# Tuning an antibody against a histidine kinase

The target is a histidine kinase from Alphaproteobacteria, possibly just one domain of it. Its site spans helices, neighboring strands and loops, and the binder is an antibody Fv.

Target: MKLLTVKELQARIAEVEGAKASAALKAQHAEDEEKRALLERLTKPSGLSDDEVMEKASIIINRAVENGQMSVQVFRFPHSLCSDNGRAINQAEAGWEATLTGIPREIYDFWKRQLQPRGYHIRYETINYPGGMPGDVGIILSWG

Starting antibody: VH: EVQLVESGGGLVQPGGSLRLSCAASGFIFDNGETHWVRQAPGKGLEWVASIYALTDATYYADSVKGRFTISADTSKNTAYLQMNSLRAEDTAVYYCARLDFETLIMYWGQGTLVTVSS VL: DIQMTQSPSSLSASVGDRVTITCRASQSVGNAVAWYQQKPGKAPKLLIYSASTLQSGVPSRFSGSRSGTDFTLTISSLQPEDFATYYCQQYLSASLTFGQGTKVEIK

Folding the sequences together gives this model.
Amino acid sequence: MKLLTVKELQARIAEVEGAKASAALKAQHAEDEEKRALLERLTKPSGLSDDEVMEKASIIINRAVENGQMSVQVFRFPHSLCSDNGRAINQAEAGWEATLTGIPREIYDFWKRQLQPRGYHIRYETINYPGGMPGDVGIILSWG
Amino acid sequence: EVQLVESGGGLVQPGGSLRLSCAASGFIFDNGETHWVRQAPGKGLEWVASIYALTDATYYADSVKGRFTISADTSKNTAYLQMNSLRAEDTAVYYCARLDFETLIMYWGQGTLVTVSS
Amino acid sequence: DIQMTQSPSSLSASVGDRVTITCRASQSVGNAVAWYQQKPGKAPKLLIYSASTLQSGVPSRFSGSRSGTDFTLTISSLQPEDFATYYCQQYLSASLTFGQGTKVEIK
Repeated sequence: MKLLTVKELQARIAEVEGAKASAALKAQHAEDEEKRALLERLTKPSGLSDDEVMEKASIIINRAVENGQMSVQVFRFPHSLCSDNGRAINQAEAGWEATLTGIPREIYDFWKRQLQPRGYHIRYETINYPGGMPGDVGIILSWG
Repeated sequence: EVQLVESGGGLVQPGGSLRLSCAASGFIFDNGETHWVRQAPGKGLEWVASIYALTDATYYADSVKGRFTISADTSKNTAYLQMNSLRAEDTAVYYCARLDFETLIMYWGQGTLVTVSS
Repeated sequence: DIQMTQSPSSLSASVGDRVTITCRASQSVGNAVAWYQQKPGKAPKLLIYSASTLQSGVPSRFSGSRSGTDFTLTISSLQPEDFATYYCQQYLSASLTFGQGTKVEIK
């Protein structure tokens, strides 16, 4: 192995920095693809029956009850699934229910049909603030 | 496709500490529960701890309460098991498993070996 | 905790046999039961979830059923690759519990 010239070292540094930039772009592209796939899935009907959704809800509720809780977050979704990008939910404005689309709407409608008559309460709230701006919405079910 | 990769296993003396990691991929929002399940040599499967990612609620087997701590870092899609005051009977292959509440399918990693021996 | 009592602990069978493994939960778990196959040195492989739903890629000779708190895994015609240890597991509680396992051996 012989010592490289300064020009050869500079060429190697440029190659290393180019490879790092290429790897970063691949990682960003993969993350963007996962986000796109998630949003596409959440905009489509689930195809689940009320009995199937009830089974999933029972598992989540039971875990919270085992932990002595009177409420549990059952779902998280991007605010872009709201027709107003989550504004009404974030500001606790009346009529926020009308802004729901996709799976978030299905969950609300399931609650109204099956859980509300059984005494369960539901709320939607902004749960994070990336860069100081309203982020994702959480769906919280409560019984206490 | 959900994939789980455990790491951090190894040889440790009794009374020592070890931290296991479970790196997950194939999802952006974790609407599921991460578990650690162990299997001592020649023995069956034993649940150790669980964390529900949405709430950070944690659950522990009696055999590890007070010694083990499960946690999650959603920004890294990674769960951890901090194991303190290790005993010989903690020797096992430790599996990371994830129950997906959307599908009710349980996904498993390949396991990492923890050996507690003088 | 919810106990899962699995039987038998082992069995010997020939290729082509029907094999039945049972598991009883100590209390109601609804359909929140899974069945796993495990071979030496490998992670458990999911066969059945929700008591009777076959996991993708699992051969149709495997089936699961429920009667109250009793759960059954059936292999309709045993194949050479099916010699393994099988576990039931409940997931209604976050405190997961497994059956003791059933080792299926070649006769």

Every structure and verdict here is a computer prediction, untested by experiment. Numbering runs sequentially along each chain, and antibody residues are marked heavy or light. Each round modifies the reference, the best design so far, and is compared with it.

## Round 1

Problem: What happens when heavy Phe29, in CDR-H1, changes to Arg?

Solution: Predicted binding is about the same, so the reference stays. The ring rests against target Leu38 and Arg76, whereas arginine only grazes Leu38. The ring's contacts appear dispensable here.

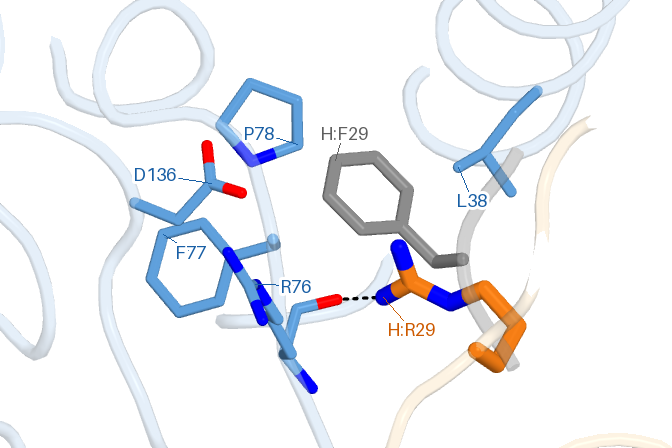
Heavy Phe29 to Arg near target Leu38 and Arg76, with the old side chain gray, the new one orange and target residues blue. Throughout, dashed lines are the polar contacts of just the one model drawn; only those that persist from model to model count as bonds in the text.

## Round 2

Problem: How do heavy Glu102 to Arg, in CDR-H3, and light Leu92 to Pro, in CDR-L3, fare together?

Solution: They are predicted to weaken binding and are dropped. Heavy Glu102 forms a salt bridge with target Arg41 and a backbone hydrogen bond to Lys56. Light Leu92 touches target Ile59 and hydrogen-bonds through its backbone to Asn62 and Arg63. The variant cannot be placed reliably; charge repulsion or proline's constrained backbone could be responsible.

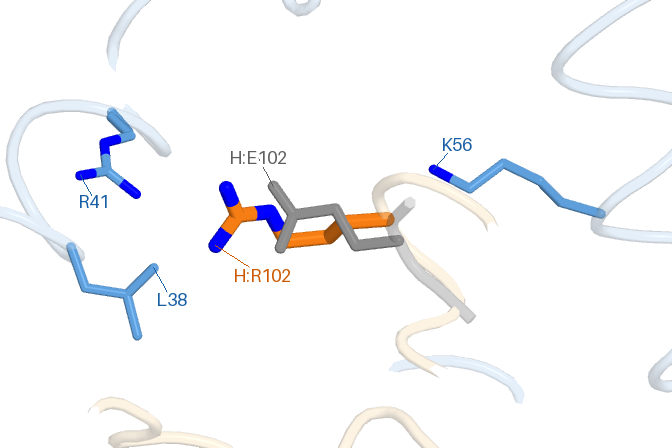
Heavy Glu102 to Arg, with target Leu38, Arg41 and Lys56.

## Round 3

Problem: What does heavy Glu33 to Arg, in CDR-H1, do?

Solution: This variant is expected to be a much weaker binder and is discarded. The glutamate lies against target Arg63 in a salt bridge. With arginine, no dependable binding position emerges, probably because an attraction becomes a repulsion.

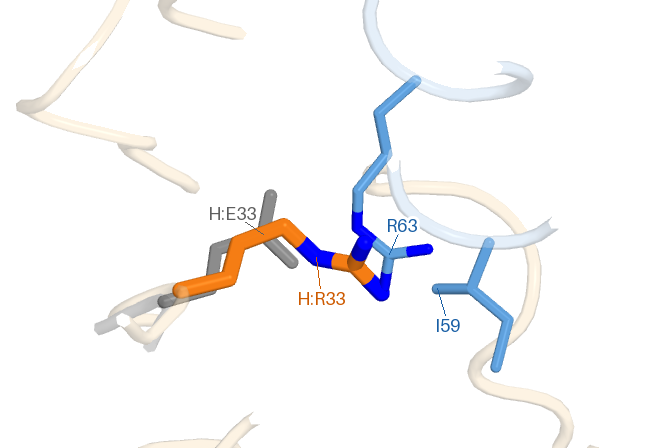
Heavy Glu33 to Arg, overlaid on the reference pose, with target Ile59 and Arg63.

## Round 4

Problem: What follows from heavy Ala57 to Leu, in CDR-H2?

Solution: Leucine is predicted to strengthen binding and enters the reference. Alanine scarcely reaches target Asn67 and Gln69, while leucine settles against both, although heavy Phe29 loses target Leu38. The larger side chain likely fills spare room: even polar residues offer carbon surfaces for packing.

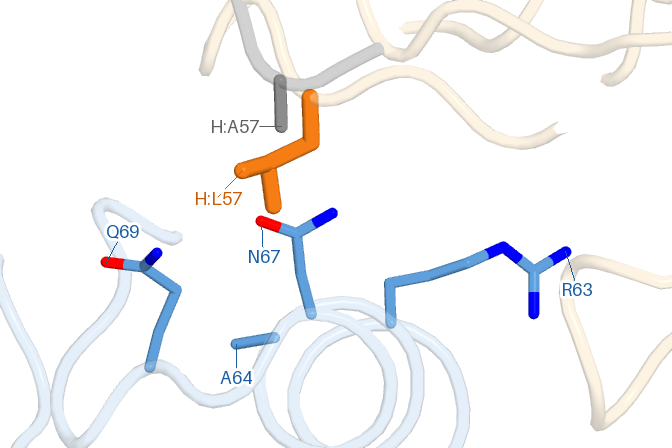
Heavy Ala57 to Leu, with target Arg63, Ala64, Asn67 and Gln69.

## Round 5

Problem: What about heavy Glu33 to Trp with heavy Tyr59 to Leu, in CDR-H2?

Solution: The pair falls far behind in the prediction and is rejected. Both original residues engage target Arg63, glutamate through its charge and tyrosine through packing and a hydrogen bond to the target backbone. Neither new side chain can reproduce those polar interactions, which may explain why the variant's placement is uncertain. Their separate costs are unknown.

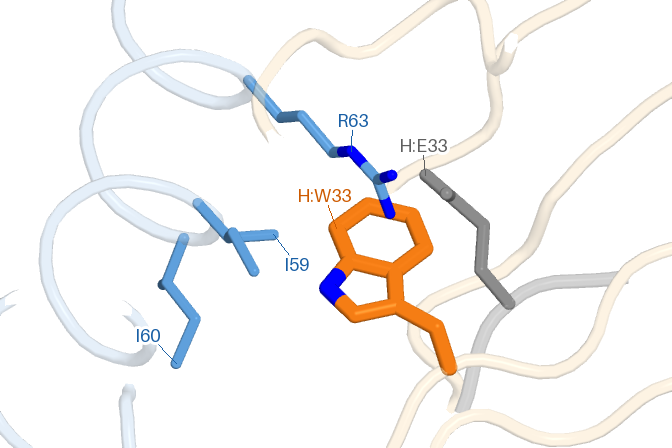
Heavy Glu33 to Trp, with target Ile59, Ile60 and Arg63.

## Round 6

Problem: How does heavy Glu33 to Asp fare alongside heavy Leu54 to Phe, in CDR-H2?

Solution: The prediction is essentially level, leaving the reference in place. Aspartate preserves the salt bridge to target Arg63. Phenylalanine keeps leucine's contact with target Arg76 but loses Gln73, while heavy Phe29 picks up target Leu38, Pro78 and Asp136. Together with rounds 3 and 5, this suggests that negative charge matters more than length at heavy position 33.

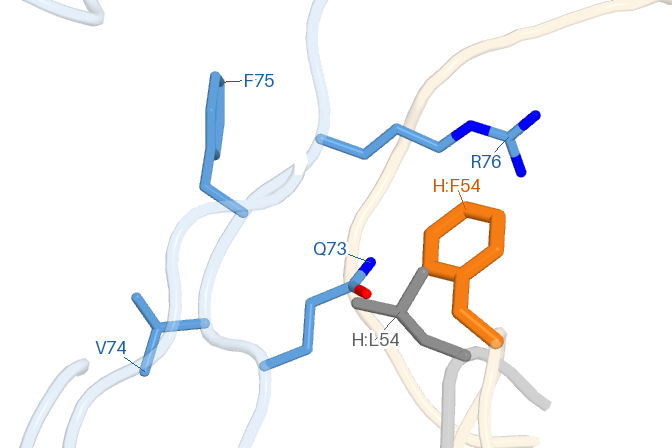
Heavy Leu54 to Phe, with target Gln73, Val74, Phe75 and Arg76.

## Round 7

Problem: What comes of heavy Leu54 to Pro with heavy Glu102 to Phe?

Solution: This is a better predicted binder, and both replacements join the reference. Proline retains target Gln73 but releases Arg76. Phenylalanine trades glutamate's bonds to target Arg41 and Lys56 for nonpolar contact with Phe75 and Ile103, a patch that plausibly suits a ring.

Elsewhere, heavy Ser25 and Asp30 gain hydrogen bonds to target Glu34 and Gln73, respectively, and heavy Ile28 reaches target Arg76, while some packing against target Ile59 and Ile60 disappears. Neither replacement can claim the gain alone.

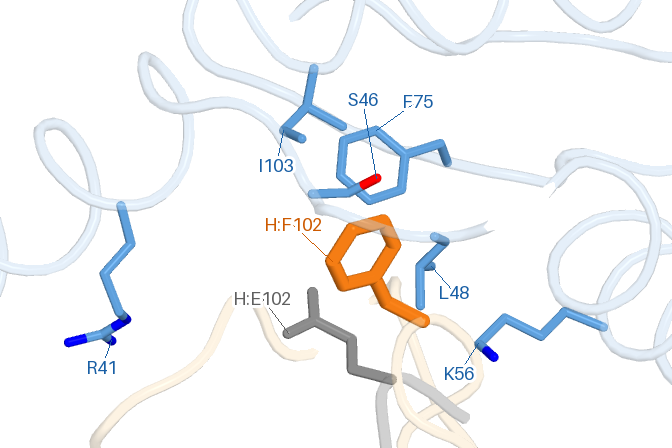
Heavy Glu102 to Phe, with target Arg41, Lys56, Phe75 and Ile103.

## Round 8

Problem: What if heavy Pro54 to Leu accompanies heavy Leu57 to Glu?

Solution: The combination is computed to be unfavorable and is set aside. The restored leucine spreads across target Gln73 through Arg76, and glutamate swaps packing against target Asn67 for a hydrogen bond. However, heavy Ser25, Ile28 and Asp30 lose their round 7 gains. Broader contact at one position need not improve the whole interface.

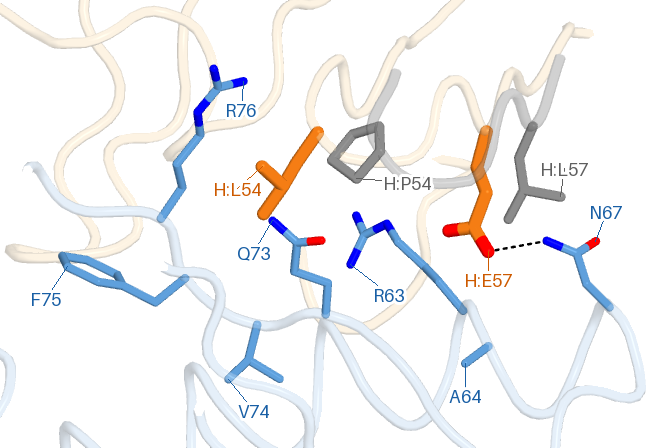
Heavy Pro54 to Leu and Leu57 to Glu, with target Asn67 and Gln73 through Arg76.

## Round 9

Problem: How do heavy Gly26 to Lys and heavy Asp30 to Glu, both in CDR-H1, perform?

Solution: They are predicted to weaken binding greatly, so neither is kept. Glycine brushes target Glu34 and Arg41; lysine merely brushes Glu34. Aspartate hydrogen-bonds to target Gln73 and forms a salt bridge with Arg76, but glutamate holds no lasting contact. Heavy Ile28 also loses target Leu38 and Arg76, suggesting a disturbed loop.

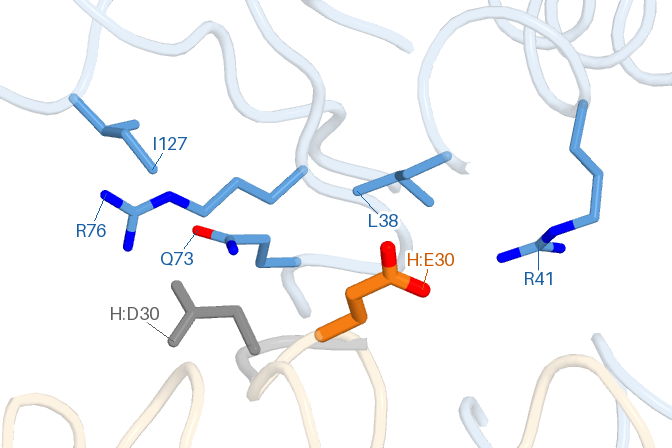
Heavy Asp30 to Glu, with target Gln73, Arg76 and Ile127.

## Round 10

Problem: What is the effect of heavy Thr103 to Gly, in CDR-H3?

Solution: Glycine gives a poorer predicted binder and is not adopted. Threonine only skims target Lys56, and glycine has no stable contact. Yet the antibody shifts: heavy Phe27 meets target Lys35, while heavy Ser25, Ile28 and Asp30 lose contacts. Threonine may help hold a loop shape that flexible glycine loosens.

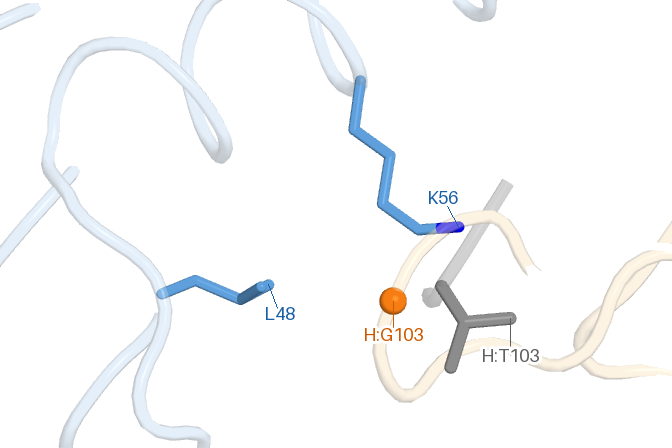
Heavy Thr103 to Gly, with target Leu48 and Lys56.

## Round 11

Problem: Where do heavy Gly26 to Ser and heavy Phe102 to Ser leave the design?

Solution: It comes out behind in the prediction, and the reference stands. Heavy Ser26 gains a hydrogen bond to target Glu34. Heavy Ser102 makes a backbone hydrogen bond to target Lys56 but gives up the ring's contacts with Phe75 and Ile103. The round 7 gains in and beside CDR-H1 vanish too. Lost nonpolar packing is a plausible cause, though not an isolated one.

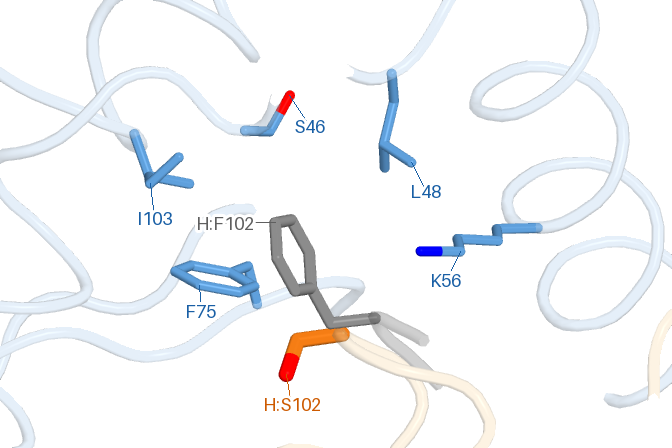
Heavy Phe102 to Ser, with target Lys56, Phe75 and Ile103.

## Round 12

Problem: What does heavy Asp30 to Glu do by itself?

Solution: It is expected to make a weaker binder, so aspartate stays. Glutamate keeps the same interactions with target Gln73 and Arg76, so its own contacts do not explain the result. Hydrogen bonds from heavy Ser25 to target Glu34 and heavy Tyr59 to target Asn67 disappear, perhaps as the longer side chain is accommodated. The steeper decline in round 9 suggests that heavy Lys26 adds a cost there.

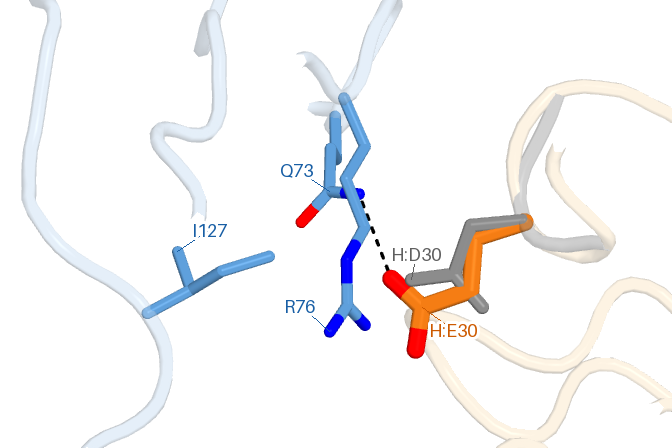
Heavy Asp30 to Glu, with target Gln73, Arg76 and Ile127.

## Round 13

Problem: How do heavy Tyr52 to Asn and heavy Leu57 to Phe, both in CDR-H2, work out?

Solution: Together they are computed to be unfavorable and go no further. Tyrosine hydrogen-bonds to the backbone of target Gln73, whereas the shorter asparagine only grazes Arg63. Phenylalanine keeps leucine's contact with target Asn67 and adds Gln69. The missing backbone bond may be the cost, but the ring is not tested separately.

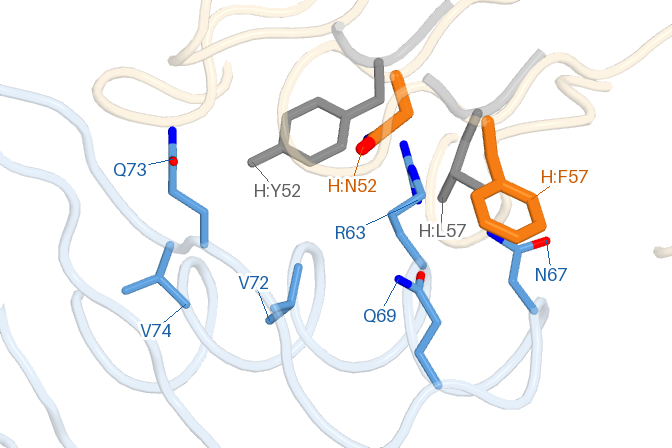
Heavy Leu57 to Phe and Tyr52 to Asn, with target Arg63, Asn67, Gln69 and Gln73.

## Round 14

Problem: What results from heavy Thr55 to Gln and heavy Thr58 to Lys, both in CDR-H2?

Solution: The pair comes out ahead in the prediction and forms the new reference. Heavy Thr55 hardly meets target Gln69, but glutamine lies against Val72 and hydrogen-bonds to the backbone of Ser71 and Gln73. Heavy position 58 has no persistent contact before or after. Glutamine's reach to the strand is the likelier explanation, though lysine may contribute indirectly.

Light Ala94 also regains a backbone bond to target Glu66. Heavy Ser25 loses target Glu34 here too, so that bond seems inessential.

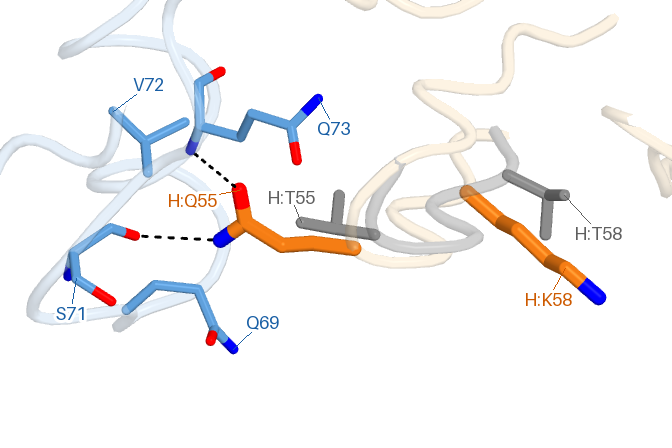
Heavy Thr55 to Gln and Thr58 to Lys, with target Gln69, Ser71, Val72 and Gln73.

## The resulting antibody

The round 14 design is the best overall, a far better predicted binder than the start, with a confidently modelled interface. It carries heavy Pro54, Gln55, Leu57, Lys58 and Phe102, with the light chain unchanged.

Final antibody: VH: EVQLVESGGGLVQPGGSLRLSCAASGFIFDNGETHWVRQAPGKGLEWVASIYAPQDLKYYADSVKGRFTISADTSKNTAYLQMNSLRAEDTAVYYCARLDFFTLIMYWGQGTLVTVSS VL: DIQMTQSPSSLSASVGDRVTITCRASQSVGNAVAWYQQKPGKAPKLLIYSASTLQSGVPSRFSGSRSGTDFTLTISSLQPEDFATYYCQQYLSASLTFGQGTKVEIK

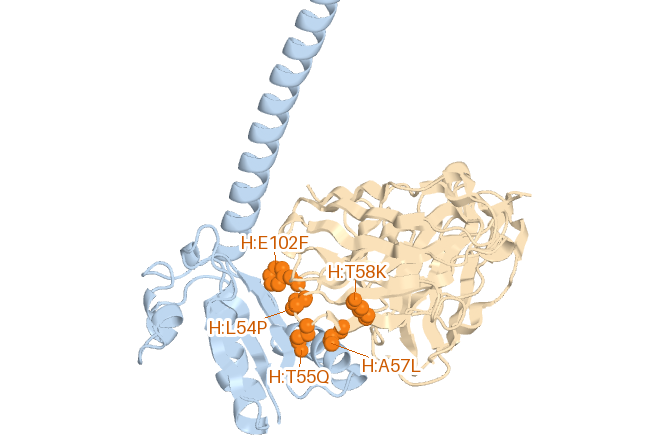
The final complex, with the target pale blue, the antibody pale orange and the changed side chains as orange spheres.

## What this target wants

The predictions favor acidic partners for the target's arginines: heavy Glu33, or possibly Asp, for Arg63, and specifically heavy Asp30 for Arg76. Along the target strand at Ser71 and Gln73, they favor side chains that reach the backbone, as heavy Tyr52 and Gln55 do. Heavy Tyr59 and light residues 91 to 94 hydrogen-bond to the helix around target Arg63.

Nonpolar contact is favored from heavy Leu57 against target Asn67 and Gln69 and, as a tested pair, from heavy Pro54 and Phe102 against target Gln73 and Ile103. Heavy Phe101 and Leu104 cover target Ile59, though neither is varied.

The predictions argue against removing the negative charge at heavy 33, lengthening heavy Asp30 or putting glycine at heavy 103. Replacing heavy Gly26, Tyr52, Tyr59 or light Leu92 also looks risky, although that evidence comes only from paired replacements.